# Mutating a nanobody against a DUF3572 domain-containing protein

The target is a DUF3572 domain-containing protein from Hyphomicrobiales: MNSSEETAIAILGWLANEPELLGRFLALTGTDPSSLRHAAADPGFLAGVVDFLMGHEPTLLAFCAATGTRPEDVVRAHAVLSGPDNPGDF

The starting binder is a nanobody (VHH): EVQLVESGGGLVQPGGSLTLSCAASGFNLSDFNMAWYRQAPGKKRELVAYITKIGLTAYMKSVKGRFTISRDNAKNSVYLQMNSLRAEDTAVYYCAAKGPFFKNYYWGQGTLVTVSS

This is the structural model for those sequences.
């Protein structure tokens, strides 16, 4: 599992303790709560969870503060997970 | 309809500068994360610079400190300022627009940048 996928998994783990945000994310993606473990193996789903976080700056900053993750690392994960398959030295 | 059009490419000497522009039509850039990619002959396309809809940026390591991505939502445009250009920066540069949950994914036609003596 690469560092971008690890970041996405960390976001999902953080959301698990944020019921209103988790509920909003699941509604936006049409994901049933019982499917989360299976969905977490899907790179497209992981890209979606990073995209959800990136869509609201206060939520992004709250995650970063709570976990010690730098905002740049989340942006990098978003860029890598959303793009064609060669991140190079990105 | 929906279109991204890059401009500003050309021939420049090593150490020189260029500004690439990408103008969007048919959709509102403010809803999109934007990227510049490049592809040199015989190489795979690579992500160069990324800017989110809220203005956060990330860069390819070899261009960080030399290139700056920016957006002007009022002009429906994104830019790449390229300074201290090197021969290795020679490529066709592509603008890409990435919508929420990566559903609306648009590409430009590319603009050629040649860095040569």
């Amino acid at each position: 599992m690469n560092s971008s996928e690890e970041t996405a998994i960390a976001i999902l783990g953080w959301l698990a303790n944020e019921p209103e945000l988790l509920g909003r994310f699941l509604a936006l993606t049409g994901t049933d709560p019982s499917s989360l473990r299976h969905a977490a193996a899907d790179p497209g789903f992981l890209a979606g969870v990073v995209d959800f976080l990136m869509g609201h700056e206060p939520t992004l900053l709250a995650f970063c503060a709570a976990t010690g993750t730098r905002p740049e690392d989340v942006v990098r994960a978003h860029a890598v997970l959303s793009g064609p398959d060669n991140p190079g030295d990105f | 309809e929906v279109q991204l059009v890059e401009s500003g490419g050309g021939l420049v000497q090593p150490g020189g500068s260029l500004t690439l522009s990408c103008a969007a039509s048919g959709f509102n850039l403010s809803d999109f994360n934007m990227a510049w990619y490049r592809q040199a002959p015989g190489k795979k396309r690579e992500l160069v610079a990324y800017i989110t809809k809220i203005g956060l940026t990330a860069y390819m390591k070899s261009v960080k400190g030399r290139f700056t991505i920016s957006r002007d939502n009022a002009k429906n445009s994104v830019y790449l300022q390229m300074n201290s250009l090197r021969a290795e920066d020679t490529a066709v540069y592509y603008c890409a627009a990435k919508g929420p949950f990566f559903k609306n994914y648009y590409w430009g036609q590319g603009t050629l940048v040649t860095v040569s003596s």

The site is largely helical. The binder's CDR2 loop lies against target Met54, Glu57 and the helix carrying Val75, Arg76, His78 and Ala79. CDR3 reaches target Thr29, Gly48 and Asp51, while the framework meets the target loop from Pro84 to Phe90.

All structures here are computed, and each verdict on binding is a prediction from the modelled interface, not a measurement. Numbering is sequential along each chain and follows no antibody scheme. Residues belong to the binder unless marked as the target's.

## Round 1: Tyr50His, Leu56Asp, Tyr59Phe

The starting design receives histidine in place of Tyr50, aspartate in place of Leu56 and phenylalanine in place of Tyr59. Tyr50 hydrogen-bonds to target His78, Leu56 touches target Val75, and Tyr59's backbone bonds to target Arg76.

Predicted affinity falls sharply, and no reliable binding pose emerges. Placing a charge against valine is one plausible cost.

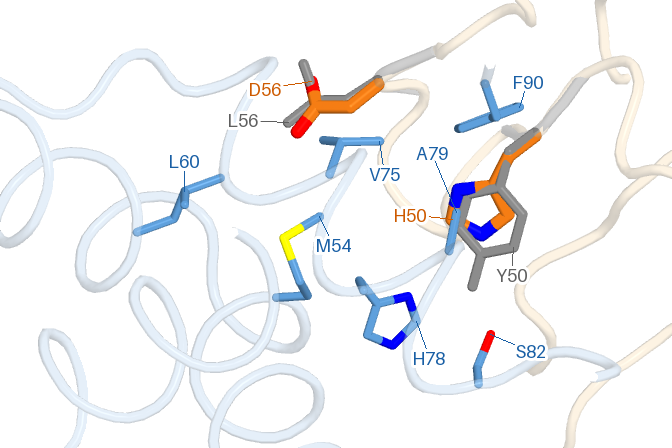
His50 and Asp56 are overlaid on the earlier pose near target Val75 and His78, with old side chains gray, new ones orange and target residues blue. The close-ups each come from a single predicted structure, whose polar contacts are dashed; some don't hold up in repeat predictions, and the text doesn't count them.

## Round 2: Ala58Asp, Tyr59Met

Next come aspartate in place of Ala58, which rests against target Phe90, and methionine in place of Tyr59, the partner of target Arg76.

The pair is predicted to be very damaging, leaving the binder's placement uncertain. An aromatic neighbour probably offers aspartate little compensation for shedding water.

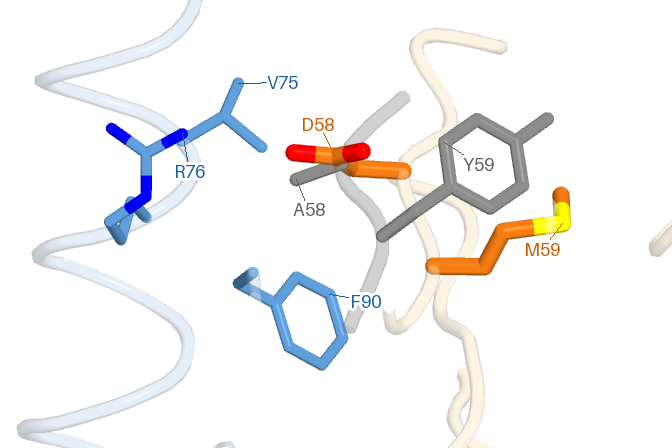
Asp58 and Met59 are shown with target Val75, Arg76 and Phe90.

## Round 3: Asn33Ile, Thr57Asp, Phe102His

This variant has isoleucine in place of Asn33, aspartate in place of Thr57 and histidine in place of Phe102. Asn33 and Phe102 both contact target His78, while Thr57 grazes target Glu72 and Val75.

Predicted affinity drops steeply. Without a dependable pose, repulsion between Asp57 and target Glu72 is only a guess.

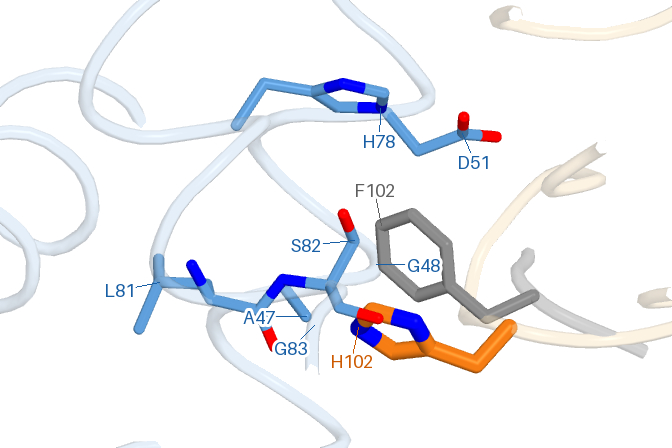
His102 is overlaid on the earlier pose near target Ala47, His78 and Ser82.

## Round 4: Asn33Ser, Leu56Glu, Tyr105Arg

The mutations are serine in place of Asn33, glutamate in place of Leu56 and arginine in place of Tyr105. The old residues respectively meet target His78, Val75 and, faintly, Ser82 through Pro84.

Modelled binding is far weaker, with no settled pose. Charge at position 56 is again a suspect, though it is not tested alone.

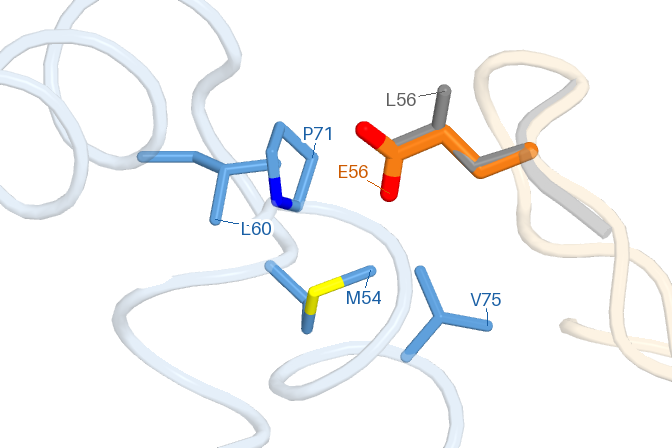
Glu56 is overlaid on the earlier pose near target Leu60, Pro71 and Val75.

## Round 5: Ile54Met, Lys98Arg, Pro100Asn

This round puts methionine in place of Ile54, arginine in place of Lys98 and asparagine in place of Pro100. Ile54 lies against target Glu57, Lys98 skims target Ala79 and Ser82, and Pro100 brushes target Asp51.

Predicted affinity rises, making this the current lead. Arg98 hydrogen-bonds to target Ser82 and the backbone of target Ala79. Met54 keeps the target Glu57 contact, and Asn100 has no steady partner. Arginine's extra hydrogen-bond donors may help, but the mutations share the credit.

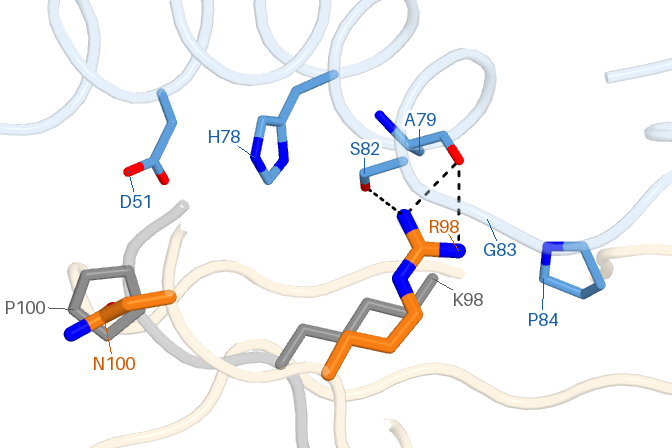
Arg98 and Asn100 appear with target Asp51, Ala79 and Ser82.

## Round 6: Asn28Thr, Phe102Ser, Tyr105Trp

The current lead receives threonine in place of Asn28, serine in place of Phe102 and tryptophan in place of Tyr105. In this lead, only Tyr105 of the three holds a steady contact, a hydrogen bond to the backbone of target Ser82.

The set is predicted to be highly advantageous and is carried forward. Trp105 keeps that bond and lies against target Ser82 and Gly83, while Thr28 and Ser102 remain unengaged. Arg98 exchanges its bond to target Ala79 for a salt bridge with target Asp51, and Phe101 reaches target Leu28. The broader ring and a better-seated CDR3 may both contribute.

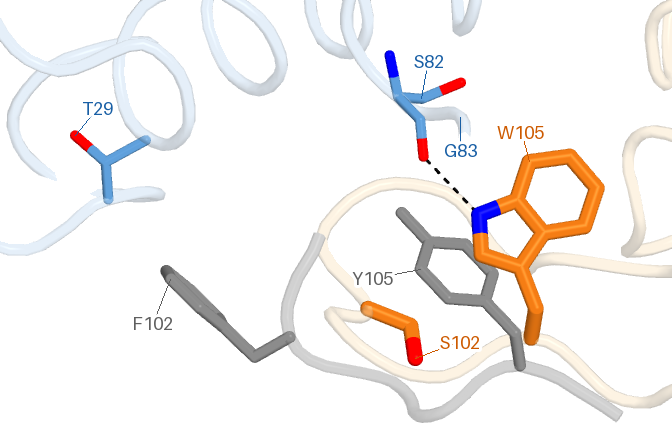
Trp105 and Ser102 appear with target Thr29, Ser82 and Gly83.

## Round 7: Tyr50Ile, Leu56Pro

Here isoleucine in place of Tyr50 accompanies proline in place of Leu56. Both old residues touch target Val75, and Tyr50 also covers target His78 and Ala79.

Predicted affinity falls heavily, and no convincing pose remains. Isoleucine cannot supply tyrosine's hydrogen bond, and proline may distort CDR2.

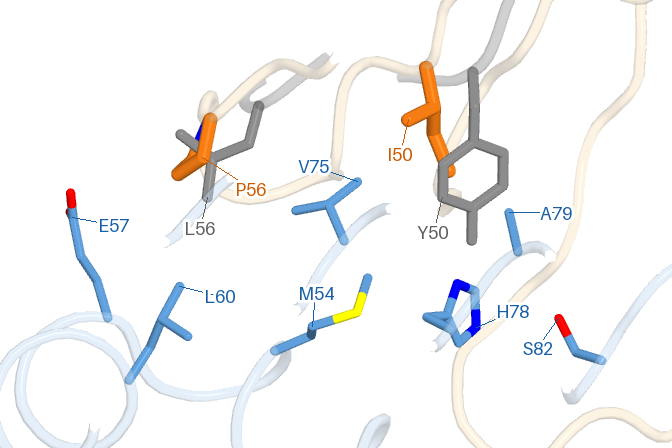
Ile50 and Pro56 are drawn with target Val75, His78 and Ala79.

## Round 8: Tyr59Leu, Phe101Ile

This variant carries leucine in place of Tyr59, which bonds to target Arg76, and isoleucine in place of Phe101. Phe101 nestles among target Leu28, Thr29, Gly48, Asp51 and Phe52, its backbone bonding to that aspartate.

The pair is predicted to be severely damaging. The binder shifts, Ile101 has no steady contact, and Leu59 only grazes target Glu72. A shorter, branched side chain probably cannot fill the ring's place, and a new salt bridge from Lys103 to target Asp51 does not compensate.

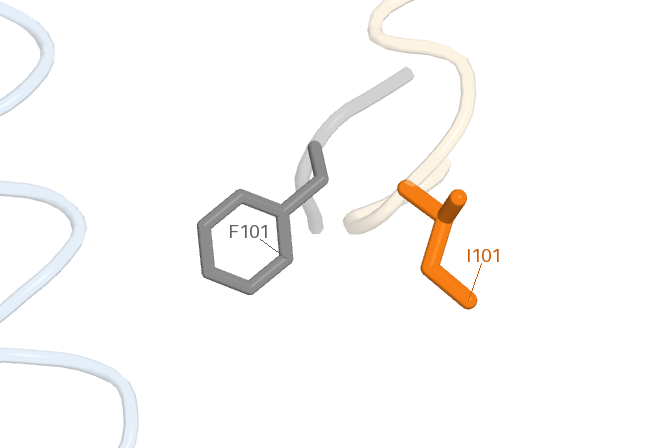
Isoleucine in place of Phe101 is shown with the old binder overlaid on the new pose and no target residue close enough to draw.

## Round 9: Thr57Ser, Tyr59Arg, Arg98Leu

The mutations are serine in place of Thr57, arginine in place of Tyr59 and leucine in place of Arg98. Thr57 skims target Glu72 and Val75, Tyr59 bonds to target Arg76, and Arg98 pairs with target Asp51.

Expected binding weakens greatly, and the pose is unresolved. Leucine cannot form the salt bridge, and Arg59 may repel target Arg76.

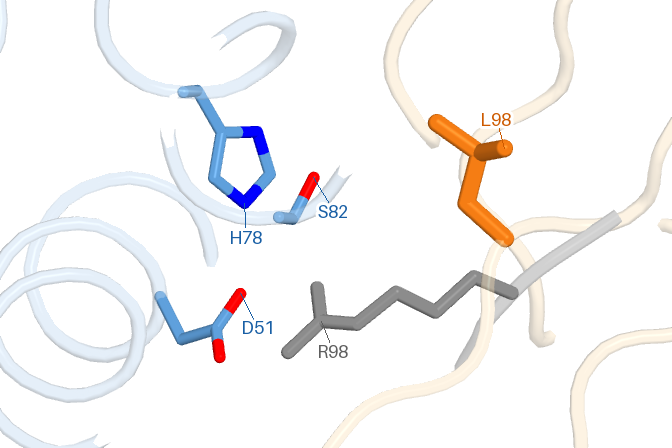
Leu98 is overlaid on the earlier pose near target Asp51, His78 and Ser82.

## Round 10: Tyr50Ile, Thr52Leu, Leu56Val

CDR2 takes isoleucine in place of Tyr50, leucine in place of Thr52 and valine in place of Leu56. All three originals touch target Val75, and Tyr50 bonds to target His78.

Predicted affinity plunges, with no trustworthy pose. Hydrophobicity alone seems insufficient here, so shape or tyrosine's hydroxyl probably matters.

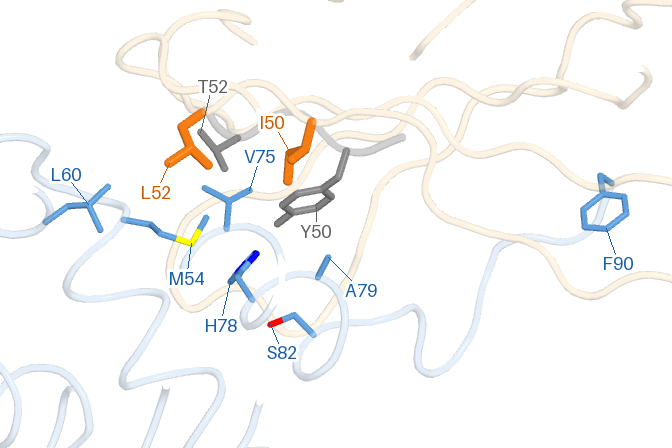
Ile50 and Leu52 appear with target Met54, Val75 and His78.

## Round 11: Thr52Ala, Lys53Ile

This round tries alanine in place of Thr52 and isoleucine in place of Lys53. Thr52 rests against target Met54 and Val75, while Lys53 just reaches that methionine.

The pair is predicted to be advantageous and joins the current lead. Ala52 only brushes target Met54 and His78, Ile53 has no steady partner, and Met60 gains contact with target Phe90. These contacts do not readily explain the gain, though a smaller residue at 52 might let CDR2 settle better.

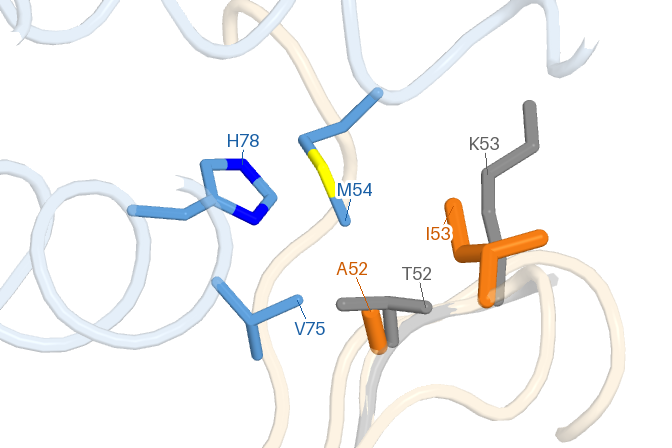
Ala52 and Ile53 appear with target Met54, Val75 and His78.

## Round 12: Ala58Val, Asn100Ser, Phe101Tyr

Next are valine in place of Ala58, serine in place of Asn100 and tyrosine in place of Phe101. Ala58 now touches target Arg76 and Phe90, Asn100 meets target Asp51, and Phe101 occupies the patch around target Phe52.

Predicted affinity falls a long way, without a credible pose. The extra hydroxyl at 101 or branching at 58 could crowd a close fit.

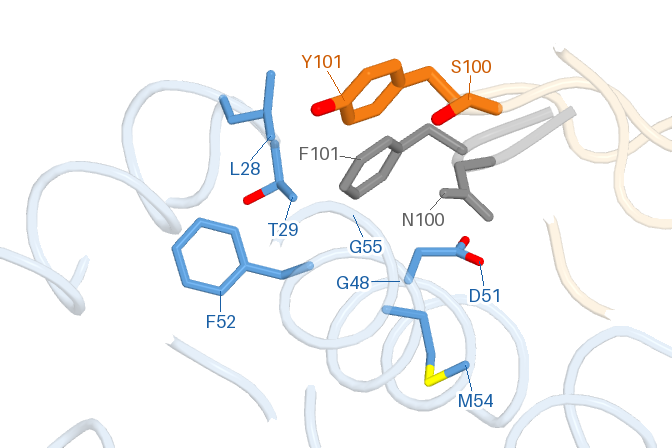
Tyr101 and Ser100 are overlaid on the earlier pose near target Leu28, Asp51 and Phe52.

## Round 13: Leu56Asp, Ala58Met, Tyr59Asp

The variant has aspartate in place of both Leu56 and Tyr59, and methionine in place of Ala58. Together the old residues cover target Val75, Arg76 and Phe90.

This is predicted to be very damaging. In a shifted pose, Asp56 pairs with target Arg70 but sits near negative target Asp73. Met58 meets target Arg76 and Val80, and Asp59 disengages. Leu47 and Met60 both lose target Phe90, suggesting that the new salt bridge is a poor trade for nonpolar packing.

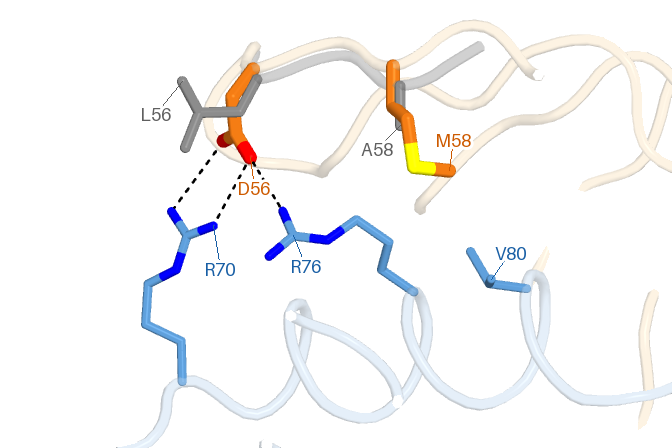
Met58 and Asp56 appear with target Arg70, Arg76 and Val80, the old binder overlaid on the new pose.

## Round 14: Tyr50Met, Met54Thr, Trp105Lys

This round puts methionine in place of Tyr50, threonine in place of Met54 and lysine in place of Trp105. Tyr50 bonds to target His78, binder Met54 touches target Met54, Glu57 and Leu60, and Trp105 covers target Ser82 through Pro84.

Computed affinity drops sharply, and no clear pose emerges. Losing two hydrogen-bonding aromatic residues is a likely cause.

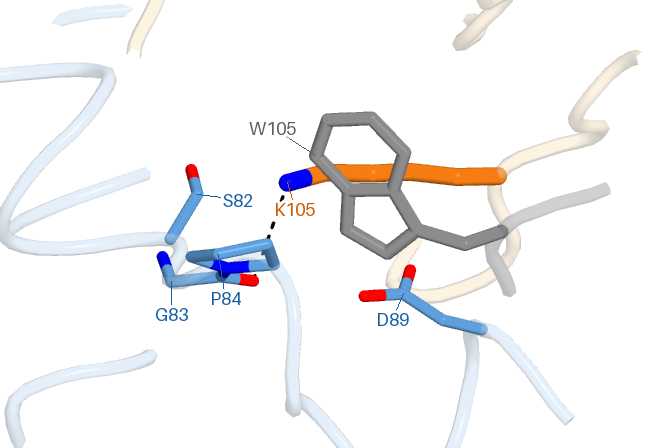
Lys105 is drawn with target Ser82, Gly83, Pro84 and Asp89.

## Round 15: Met54Tyr, Tyr59Leu, Phe101Arg

The mutations are tyrosine in place of Met54, leucine in place of Tyr59 and arginine in place of Phe101. The old partners include target Glu57, Arg76 and Phe52, respectively.

Predicted affinity is far lower. The binder moves, with Tyr54 bonding to the backbone of target Met54 and Leu59 keeping the backbone bond to target Arg76. Arg101 finds no steady contact, which again suggests that this patch suits phenylalanine.

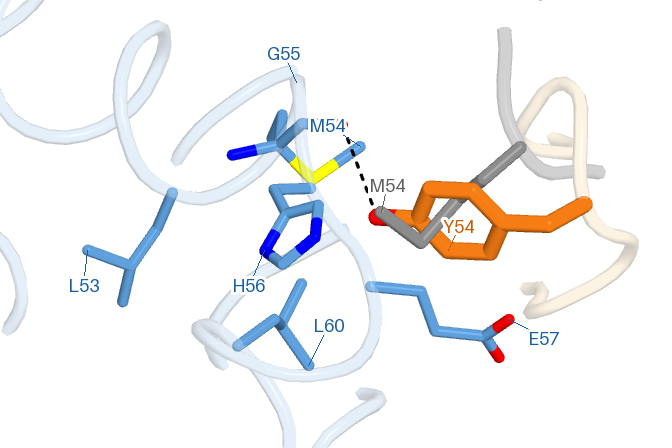
Tyr54 is shown with target Met54, Glu57 and Leu60.

## Round 16: Leu29Ile, Met54Ile, Lys103Ser

Here isoleucine stands in place of both Leu29 and Met54, with serine in place of Lys103. Only Met54 has steady partners, namely target Met54, Glu57 and Leu60.

The set is predicted to be tolerated, with essentially no change, so the current lead stays. Ile54 keeps target Met54 and Glu57, while Ile29 and Ser103 remain unengaged. Either nonpolar side chain appears adequate at 54.

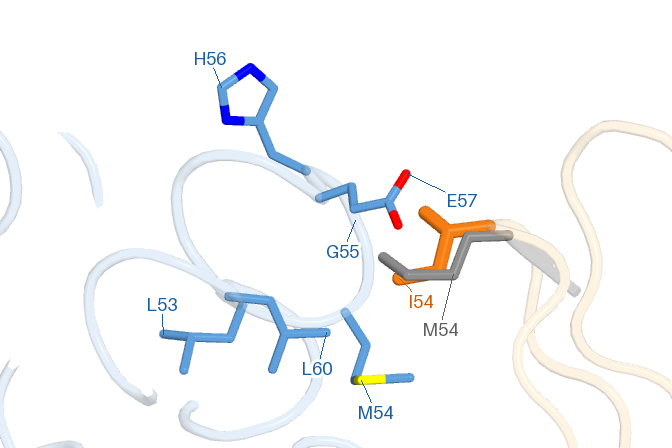
Ile54 is shown with target Met54, Glu57 and Leu60.

## Round 17: Tyr50Gln, Asn100Glu, Trp105Ile

This variant carries glutamine in place of Tyr50, glutamate in place of Asn100 and isoleucine in place of Trp105. The originals contact target His78, Asp51 and Ser82, respectively.

The combination is predicted to be highly damaging, and its pose is uncertain. The missing rings may be responsible, and Glu100 could also repel target Asp51.

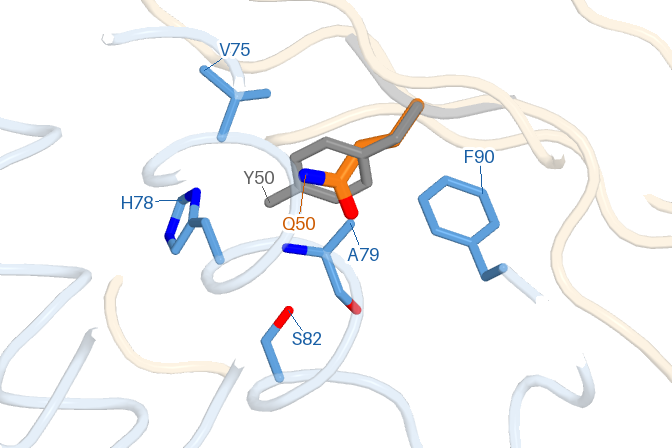
Gln50 is overlaid on the earlier pose near target Val75, His78 and Ala79.

## Round 18: Asn33Tyr, Met54Trp, Ala58Leu

The current lead receives tyrosine in place of Asn33, tryptophan in place of Met54 and leucine in place of Ala58. Asn33 grazes target His78, Met54 lies by target Glu57, and Ala58 touches target Arg76 and Phe90.

Predicted affinity falls steeply. Tyr33 bonds to the backbone of target Met54 and Gly55, Trp54 spreads over target Met54 through Glu57, and Leu58 meets target Pro71, Glu72 and Val75. The added bulk probably displaces the binder, since Leu47, Tyr50 and Leu56 each lose a contact.

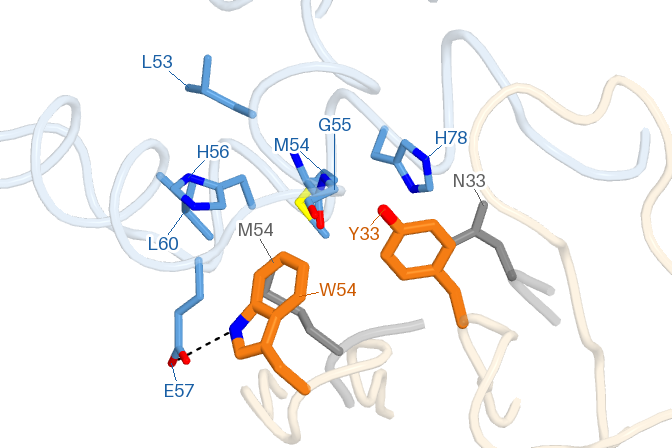
Trp54 and Tyr33 appear with target Met54, Gly55, Glu57 and His78.

## Round 19: Phe101Asn, Trp105Met

CDR3 takes asparagine in place of Phe101, which lies against target Leu28 and Phe52, and methionine in place of Trp105, which bonds to target Ser82.

Modelled binding is much weaker. Asn101 keeps the backbone bond to target Asp51 but none of the ring's packing. Met105 touches target Gly83 and Pro84 without a hydrogen bond. Both losses probably count.

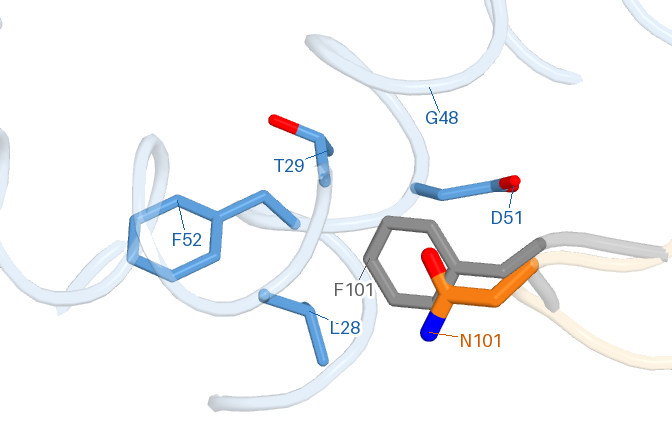
Asn101 is drawn with target Leu28, Thr29, Gly48, Asp51 and Phe52.

## The resulting design

The best design overall is the lead from round 11: EVQLVESGGGLVQPGGSLTLSCAASGFTLSDFNMAWYRQAPGKKRELVAYIAIMGLTAYMKSVKGRFTISRDNAKNSVYLQMNSLRAEDTAVYYCAARGNFSKNWYWGQGTLVTVSS

It carries Met54, Arg98 and Asn100 from round 5, Thr28, Ser102 and Trp105 from round 6, and Ala52 and Ile53 from round 11. Its predicted affinity is far above the starting design's, and its interface is modelled with confidence.

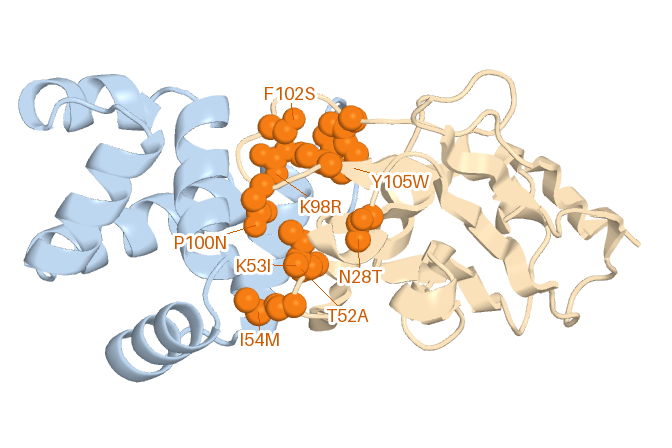
The whole final complex shows the target in pale blue and the binder in pale orange, with side chains that differ from the start as orange spheres.

## What this target wants from a binder

Every round changes several residues, so preferences at single positions are inferences. The predictions favor three aromatic anchors. Tyr50 covers target Val75, His78 and Ala79 and hydrogen-bonds to the histidine. Phe101 fits among target Leu28, Thr29, Gly48 and Phe52. Trp105 lies along target Ser82 through Pro84 and bonds to the backbone there. Beside them, Arg98 supplies a positive charge for target Asp51.

In CDR2, the predictions favor small residues at 52 and 58, methionine or isoleucine at 54, leucine at 56, and an undisturbed backbone bond from Tyr59 to target Arg76. The framework contributes too: Tyr37 and Trp107 meet target Pro84, Leu47 and Met60 meet target Phe90, and Lys64 pairs with target Glu72.

The predictions disfavor variants that replace the aromatic anchors, introduce acidic residues at 56 through 59, or enlarge Ala58. New hydrogen bonds or salt bridges do not rescue predicted affinity when the binder shifts and gives up its established packing.